Client: The target is 2-keto-4-pentenoate hydratase from Erythrobacteraceae.

Target sequence: MGHNIMTSAERLRSISQTLSEARRAAKALPGFPGELPGSFADAYEVQRLSRERWADDVAGWKVGGVPSAFIEQFGETRLVGPIFARSVVRVSPGEMAKMPVFAGAFGAIEPEFVIELGESRDQDRLYIGAEIASSPLPAINDIGPIAVICDFGNNNGLLIGDEIVGWRDMAAKMAVVETHIDGELIGSKVLPEFRTDALDVLDFIFDHARKYDIDLPAGTFVSTGAITGVHEASIGSRSTLDFGSFGTLDMELTRAEPIS

Starting minibinder: GKAEFEAIEAAAFAELGELKKVLDPMYEEIEELEEWMEMNGSSKASLKKLRGLIRAYAIKKLPYDAVMDEYLKALRAYEAEEAELEGN

Consultant: Every structure and binding outcome here comes from computation, not from experiment.

Client: Would p.Tyr57Glu hurt the binder's grip on the target?

Consultant: Yes, it is predicted to weaken binding sharply. In the parent, our best design so far, Tyr57 on the second helix rests against target Met174. With glutamate, no reliable bound arrangement emerges. A short, charged side chain is probably a poor partner for greasy methionine.

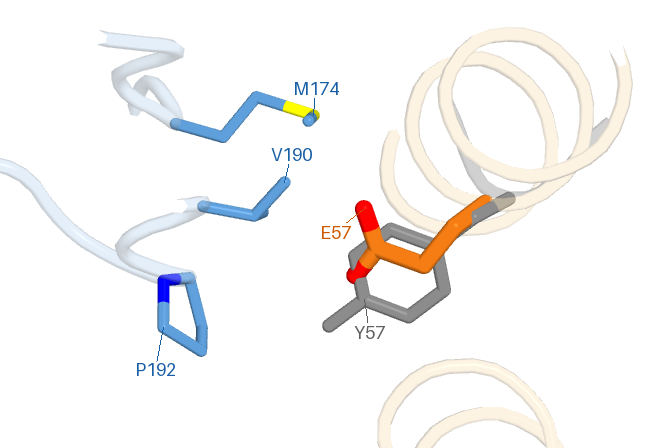
The p.Tyr57Glu mutant on the parent's pose near target Met174, Val190 and Pro192, with the old side chain gray, the new one orange and target residues blue. These views use one predicted model apiece and draw its polar contacts as dashes; a bond that most other predictions lack is treated as absent in the text.

Client: Does p.Tyr27Glu make the binder stick better?

Consultant: No, predicted binding is much worse. Tyr27, on the first helix, lies against target Val190 and Pro192 and hydrogen-bonds to the Val190 backbone. The mutant cannot be placed with confidence, plausibly because glutamate lacks the ring that covers those nonpolar residues.

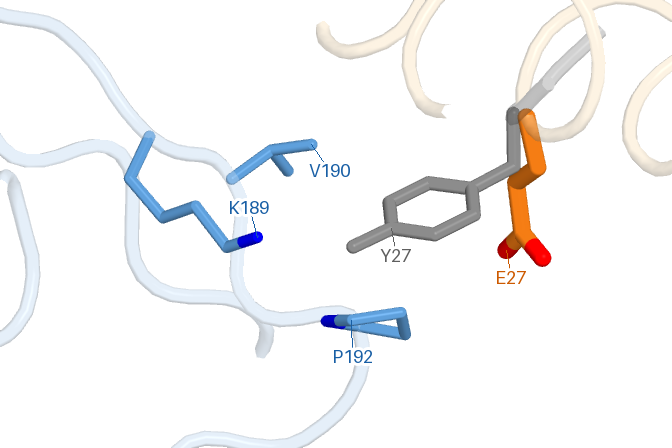
The p.Tyr27Glu edit with target Lys189, Val190 and Pro192.

Client: True or false: relative to the parent, p.Glu34Gln would favor binding.

Consultant: False; it should strongly disfavor binding. Glu34, on the first helix, touches target Ser188 and Lys189 and hydrogen-bonds to the Val190 backbone. Glutamine keeps only a hydrogen bond, now to the Ser188 backbone. The side chains are similar in size, which suggests that negative charge matters beside Lys189.

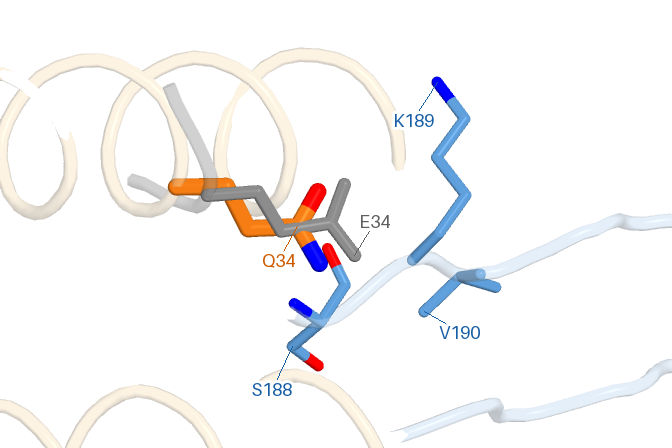
The p.Glu34Gln edit with target Ser188, Lys189 and Val190.

Client: Would p.Arg51His loosen the binder's hold?

Consultant: No, it is predicted to improve it. Arg51, on the second helix, forms a salt bridge with target Glu178. Histidine hydrogen-bonds to that glutamate instead and packs against both it and target Leu185.

The binder also shifts. Its Lys44 gains a salt bridge with target Glu184, its Leu47 meets Ile186, and its Ile54 meets Ser188. In exchange, binder Tyr27 loses its hydrogen bond to the target's Val190 backbone, Ile30 eases off Val190, and Glu31 loses a salt bridge with Lys189. The compact ring may let the second helix settle better along the target's strands. This mutant becomes the parent.

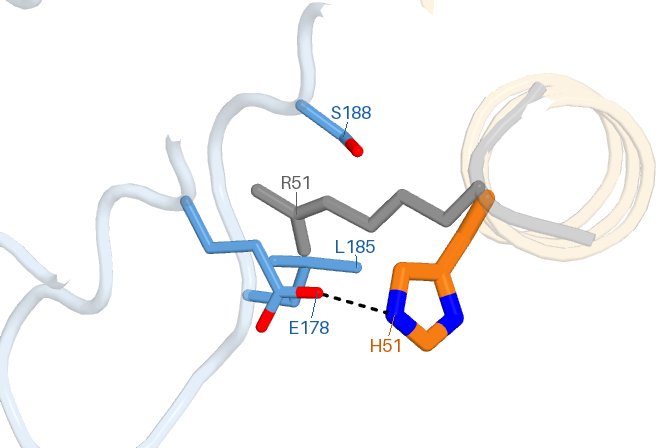
The p.Arg51His edit with target Glu178, Leu185 and Ser188, the old binder laid onto the new pose.

Client: Does adding p.Asp69Glu help the binder stick?

Consultant: Yes, predicted binding improves. Either residue at this second-helix position touches Ala171 in a target loop, so the differences lie nearby. Binder Leu62 now packs against target Met174, Asp65 hydrogen-bonds to the Met174 backbone, and Leu72 reaches Ala171, while binder Tyr57 loses contact with target Pro192. The longer side chain may seat the helix better against the loop. The new parent carries p.Arg51His + p.Asp69Glu.

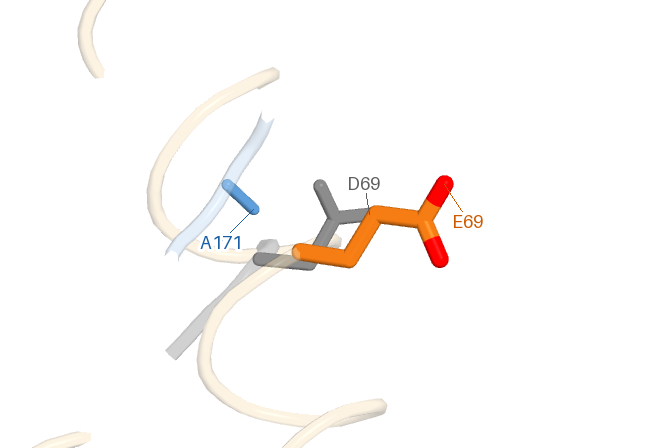
The p.Asp69Glu edit with target Ala171.

Client: True or false: p.Arg55His would favor binding over this parent.

Consultant: False; the modelled binding is far poorer. Arg55, a helical turn from His51, makes a salt bridge with target Glu178. Histidine, shorter and mostly uncharged, offers only a hydrogen bond. The swap that helps at position 51 probably removes the positive partner Glu178 now relies on.

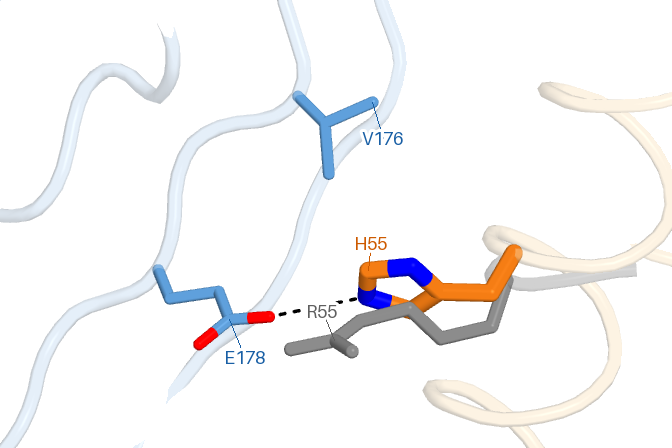
The p.Arg55His edit with target Val176 and Glu178.

Client: Would p.Leu47Tyr hurt the grip?

Consultant: Yes, a large loss is expected. Leu47, on the second helix, nestles against the target strand at Leu185, Ile186 and Gly187. With tyrosine, the prediction finds no convincing way to dock. The long, rigid ring may be too bulky for such a close approach.

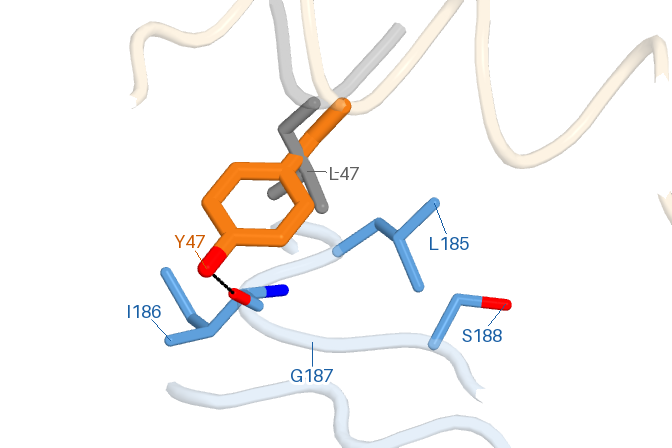
The p.Leu47Tyr edit with target Leu185, Ile186, Gly187 and Ser188.

Client: Does p.Met68Asn give a tighter binder?

Consultant: No, it is predicted to bind far worse. Met68, on the second helix, only grazes target Ala171 and Ala172, yet the asparagine mutant has no dependable bound position. Such light contact hardly explains the loss. Asparagine is polar and a poor helix former, so it may unsettle the binder itself.

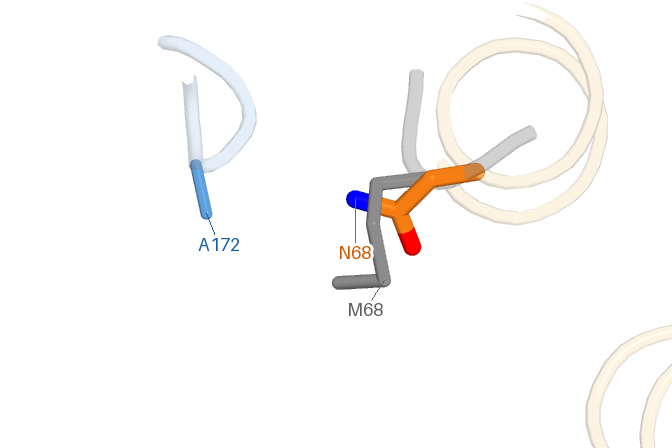
The p.Met68Asn mutant laid onto the parent's pose, with target Ala172.

Client: True or false: p.Ile30Leu would favor binding.

Consultant: False; the computed result is much worse. Both residues just brush target Val190 from the first helix. Elsewhere, though, binder Tyr27 loses its contact with target Val190, Leu47 with Gly187, and Asp65 with Lys173. Moving the side chain's branch point may alter how the helices fit together, although the local contact gives no explanation.

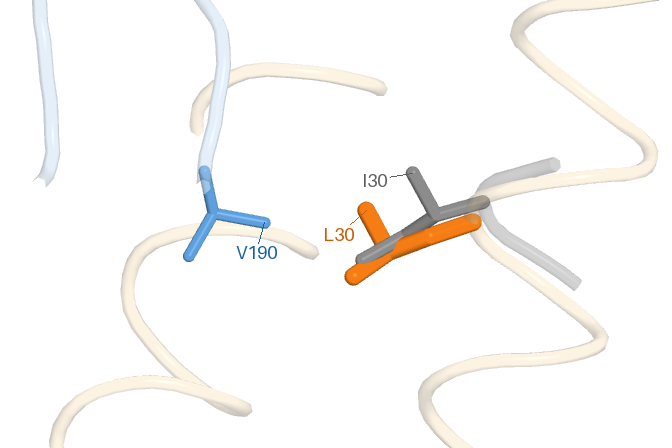
The p.Ile30Leu edit with target Val190.

Client: Would p.Lys20Glu weaken the binder's hold?

Consultant: Yes, the predictions show a steep drop. Neither residue at this first-helix position makes lasting contact with the target. Binder Ile54 gains contact with target Val176, but binder Asp65 lets go of Lys173 and the Met174 backbone, and Leu72 leaves Ala171. Why reversing this charge disturbs the hold on that target loop is unclear.

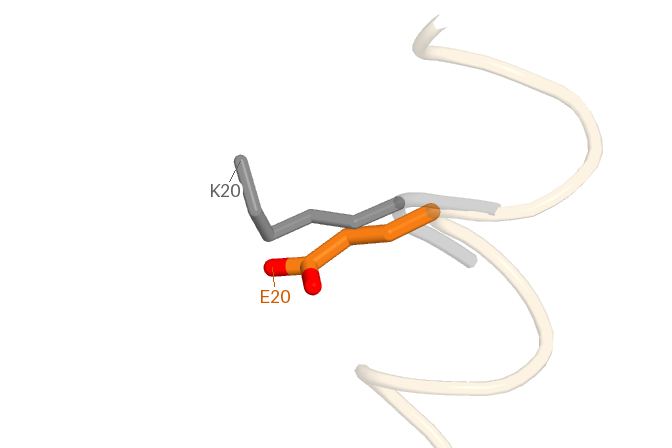
The p.Lys20Glu edit, with no target residue close enough to be drawn.

Client: Does p.Met68Phe make the binder stick better?

Consultant: No, predicted binding falls a long way. Phenylalanine packs against target Ala172, which methionine only skims, but binder Arg76 loses its packing against target Asp169. Taken with the asparagine mutant, this suggests that the position suits a flexible, nonpolar side chain, and that hydrophobicity alone is insufficient.

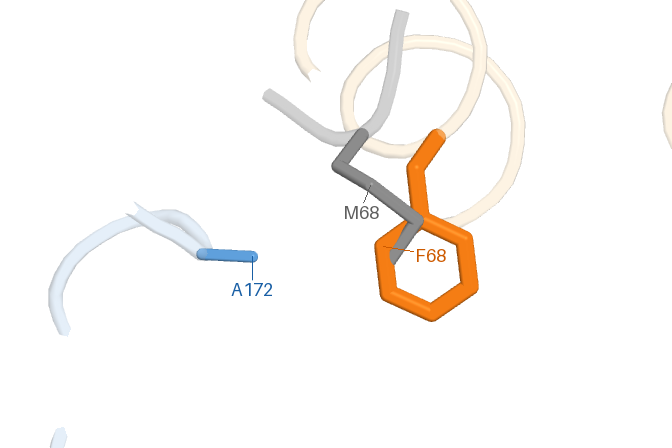
The p.Met68Phe edit with target Ala172.

Client: True or false: p.Glu34Lys would favor binding.

Consultant: False; it is expected to disfavor binding heavily. In the current parent, Glu34 forms a salt bridge with target Lys189. Lysine would set positive against positive, and no credible complex is predicted. Both this and the glutamine mutant point to a need for negative charge here.

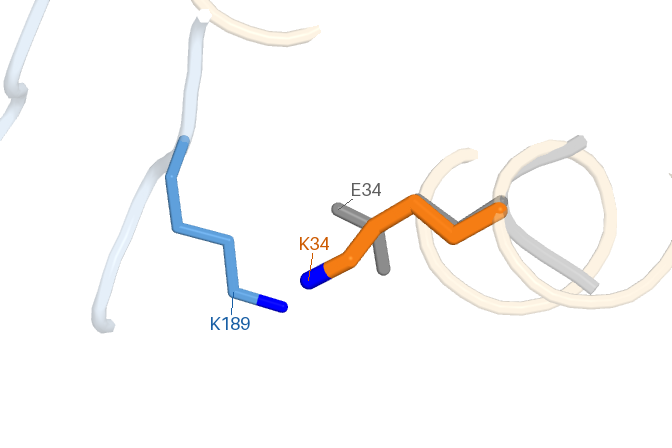
The p.Glu34Lys mutant laid onto the parent's pose, with target Lys189.

Client: Would p.Asp65Ile hurt the grip?

Consultant: Yes, it should weaken binding greatly. Asp65, on the second helix, leans on target Lys173 and hydrogen-bonds to the Met174 backbone. With isoleucine, the binder's placement becomes uncertain. A branched hydrocarbon side chain cannot accept a hydrogen bond, so it likely leaves that backbone without a partner.

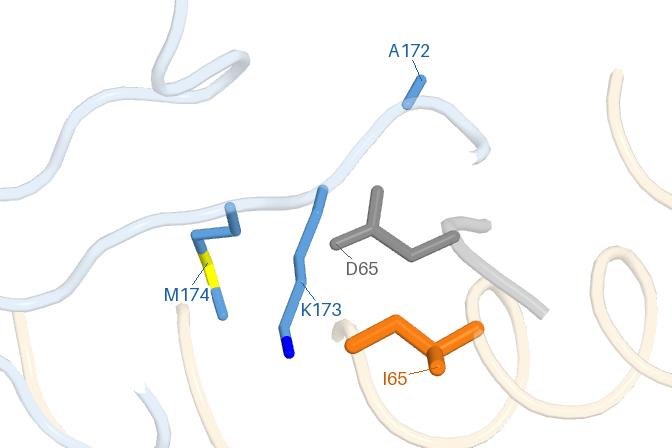
The p.Asp65Ile edit with target Ala172, Lys173 and Met174.

Client: Does p.Lys61Leu improve the hold on the target?

Consultant: No, modelled binding is much weaker. Lys61, on the second helix, lies across target Met174 and Pro192 and hydrogen-bonds to the Pro192 backbone. Leucine keeps the packing but loses the bond. Binder Tyr57 regains target Pro192, while binder Tyr27 parts from Val190, Asp65 from Lys173, and Arg76 stops packing against Asp169. Lysine seems to suit this spot by combining a greasy stem with a polar tip.

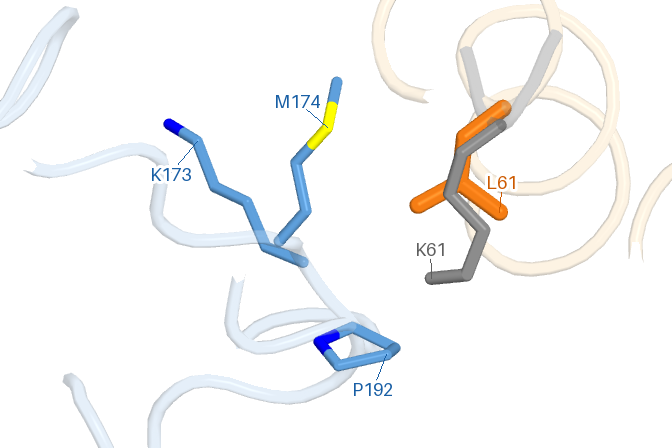
The p.Lys61Leu edit with target Lys173, Met174 and Pro192.

Client: True or false: p.Lys44Leu would favor binding.

Consultant: False; a large decline is predicted. Lys44, near the start of the second helix, forms a salt bridge with target Glu184. Leucine cannot, and the mutant yields no trustworthy docked structure. That charge pair probably anchors this end of the interface.

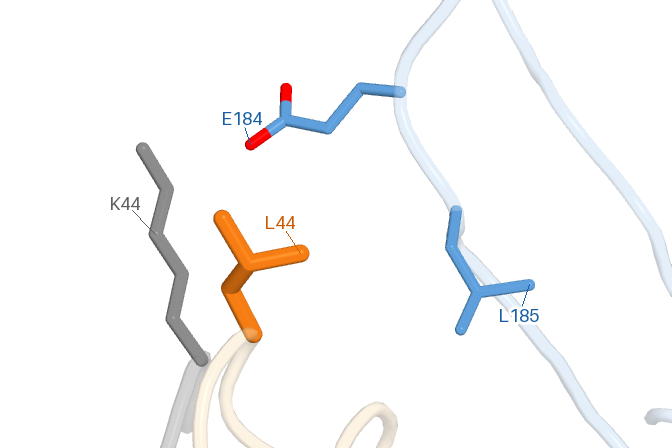
The p.Lys44Leu mutant laid onto the parent's pose, with target Glu184 and Leu185.

Client: Which design comes out best?

Consultant: The one carrying p.Arg51His + p.Asp69Glu. Its predicted binding is far better than the starting design's, and its interface is modelled with confidence.

Its sequence is: GKAEFEAIEAAAFAELGELKKVLDPMYEEIEELEEWMEMNGSSKASLKKLHGLIRAYAIKKLPYDAVMEEYLKALRAYEAEEAELEGN

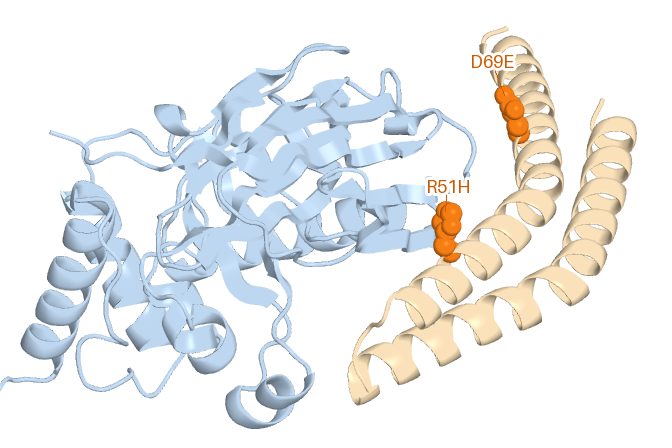
The whole final complex, target pale blue and binder pale orange, with the side chains that differ from the start as orange spheres.

Client: What does this target want from a binder?

Consultant: The predictions favor a helix running along the target's strands and the loop around Met174, supported by a neighboring helix. They favor matched charges: binder Lys44 opposite target Glu184, Arg55 opposite Glu178, and Glu34 opposite Lys189. At binder position 51, a compact histidine that both hydrogen-bonds and packs does better than arginine.

Nonpolar contact comes from binder Leu47 against target Leu185 to Gly187, Ile54 and the rings of Tyr27 and Tyr57 around target Val190, and Ala58 and Leu62 against target Met174. Binder Lys61 and Asp65 supply polar tips for the target backbone at Pro192 and Met174. Farther along, binder Glu69, preferred over aspartate, joins Leu72 at target Ala171, and binder Arg76 bonds to the backbone of target Asp169.

The predictions argue against neutralizing or reversing the paired charges, replacing those tyrosines with acids, making the backbone-bonding side chains greasy, or putting a bulky ring at binder position 47 or 68. They also favor keeping binder Lys20, Ile30 and Met68, where the replacements tried are costly despite little or no direct contact with the target.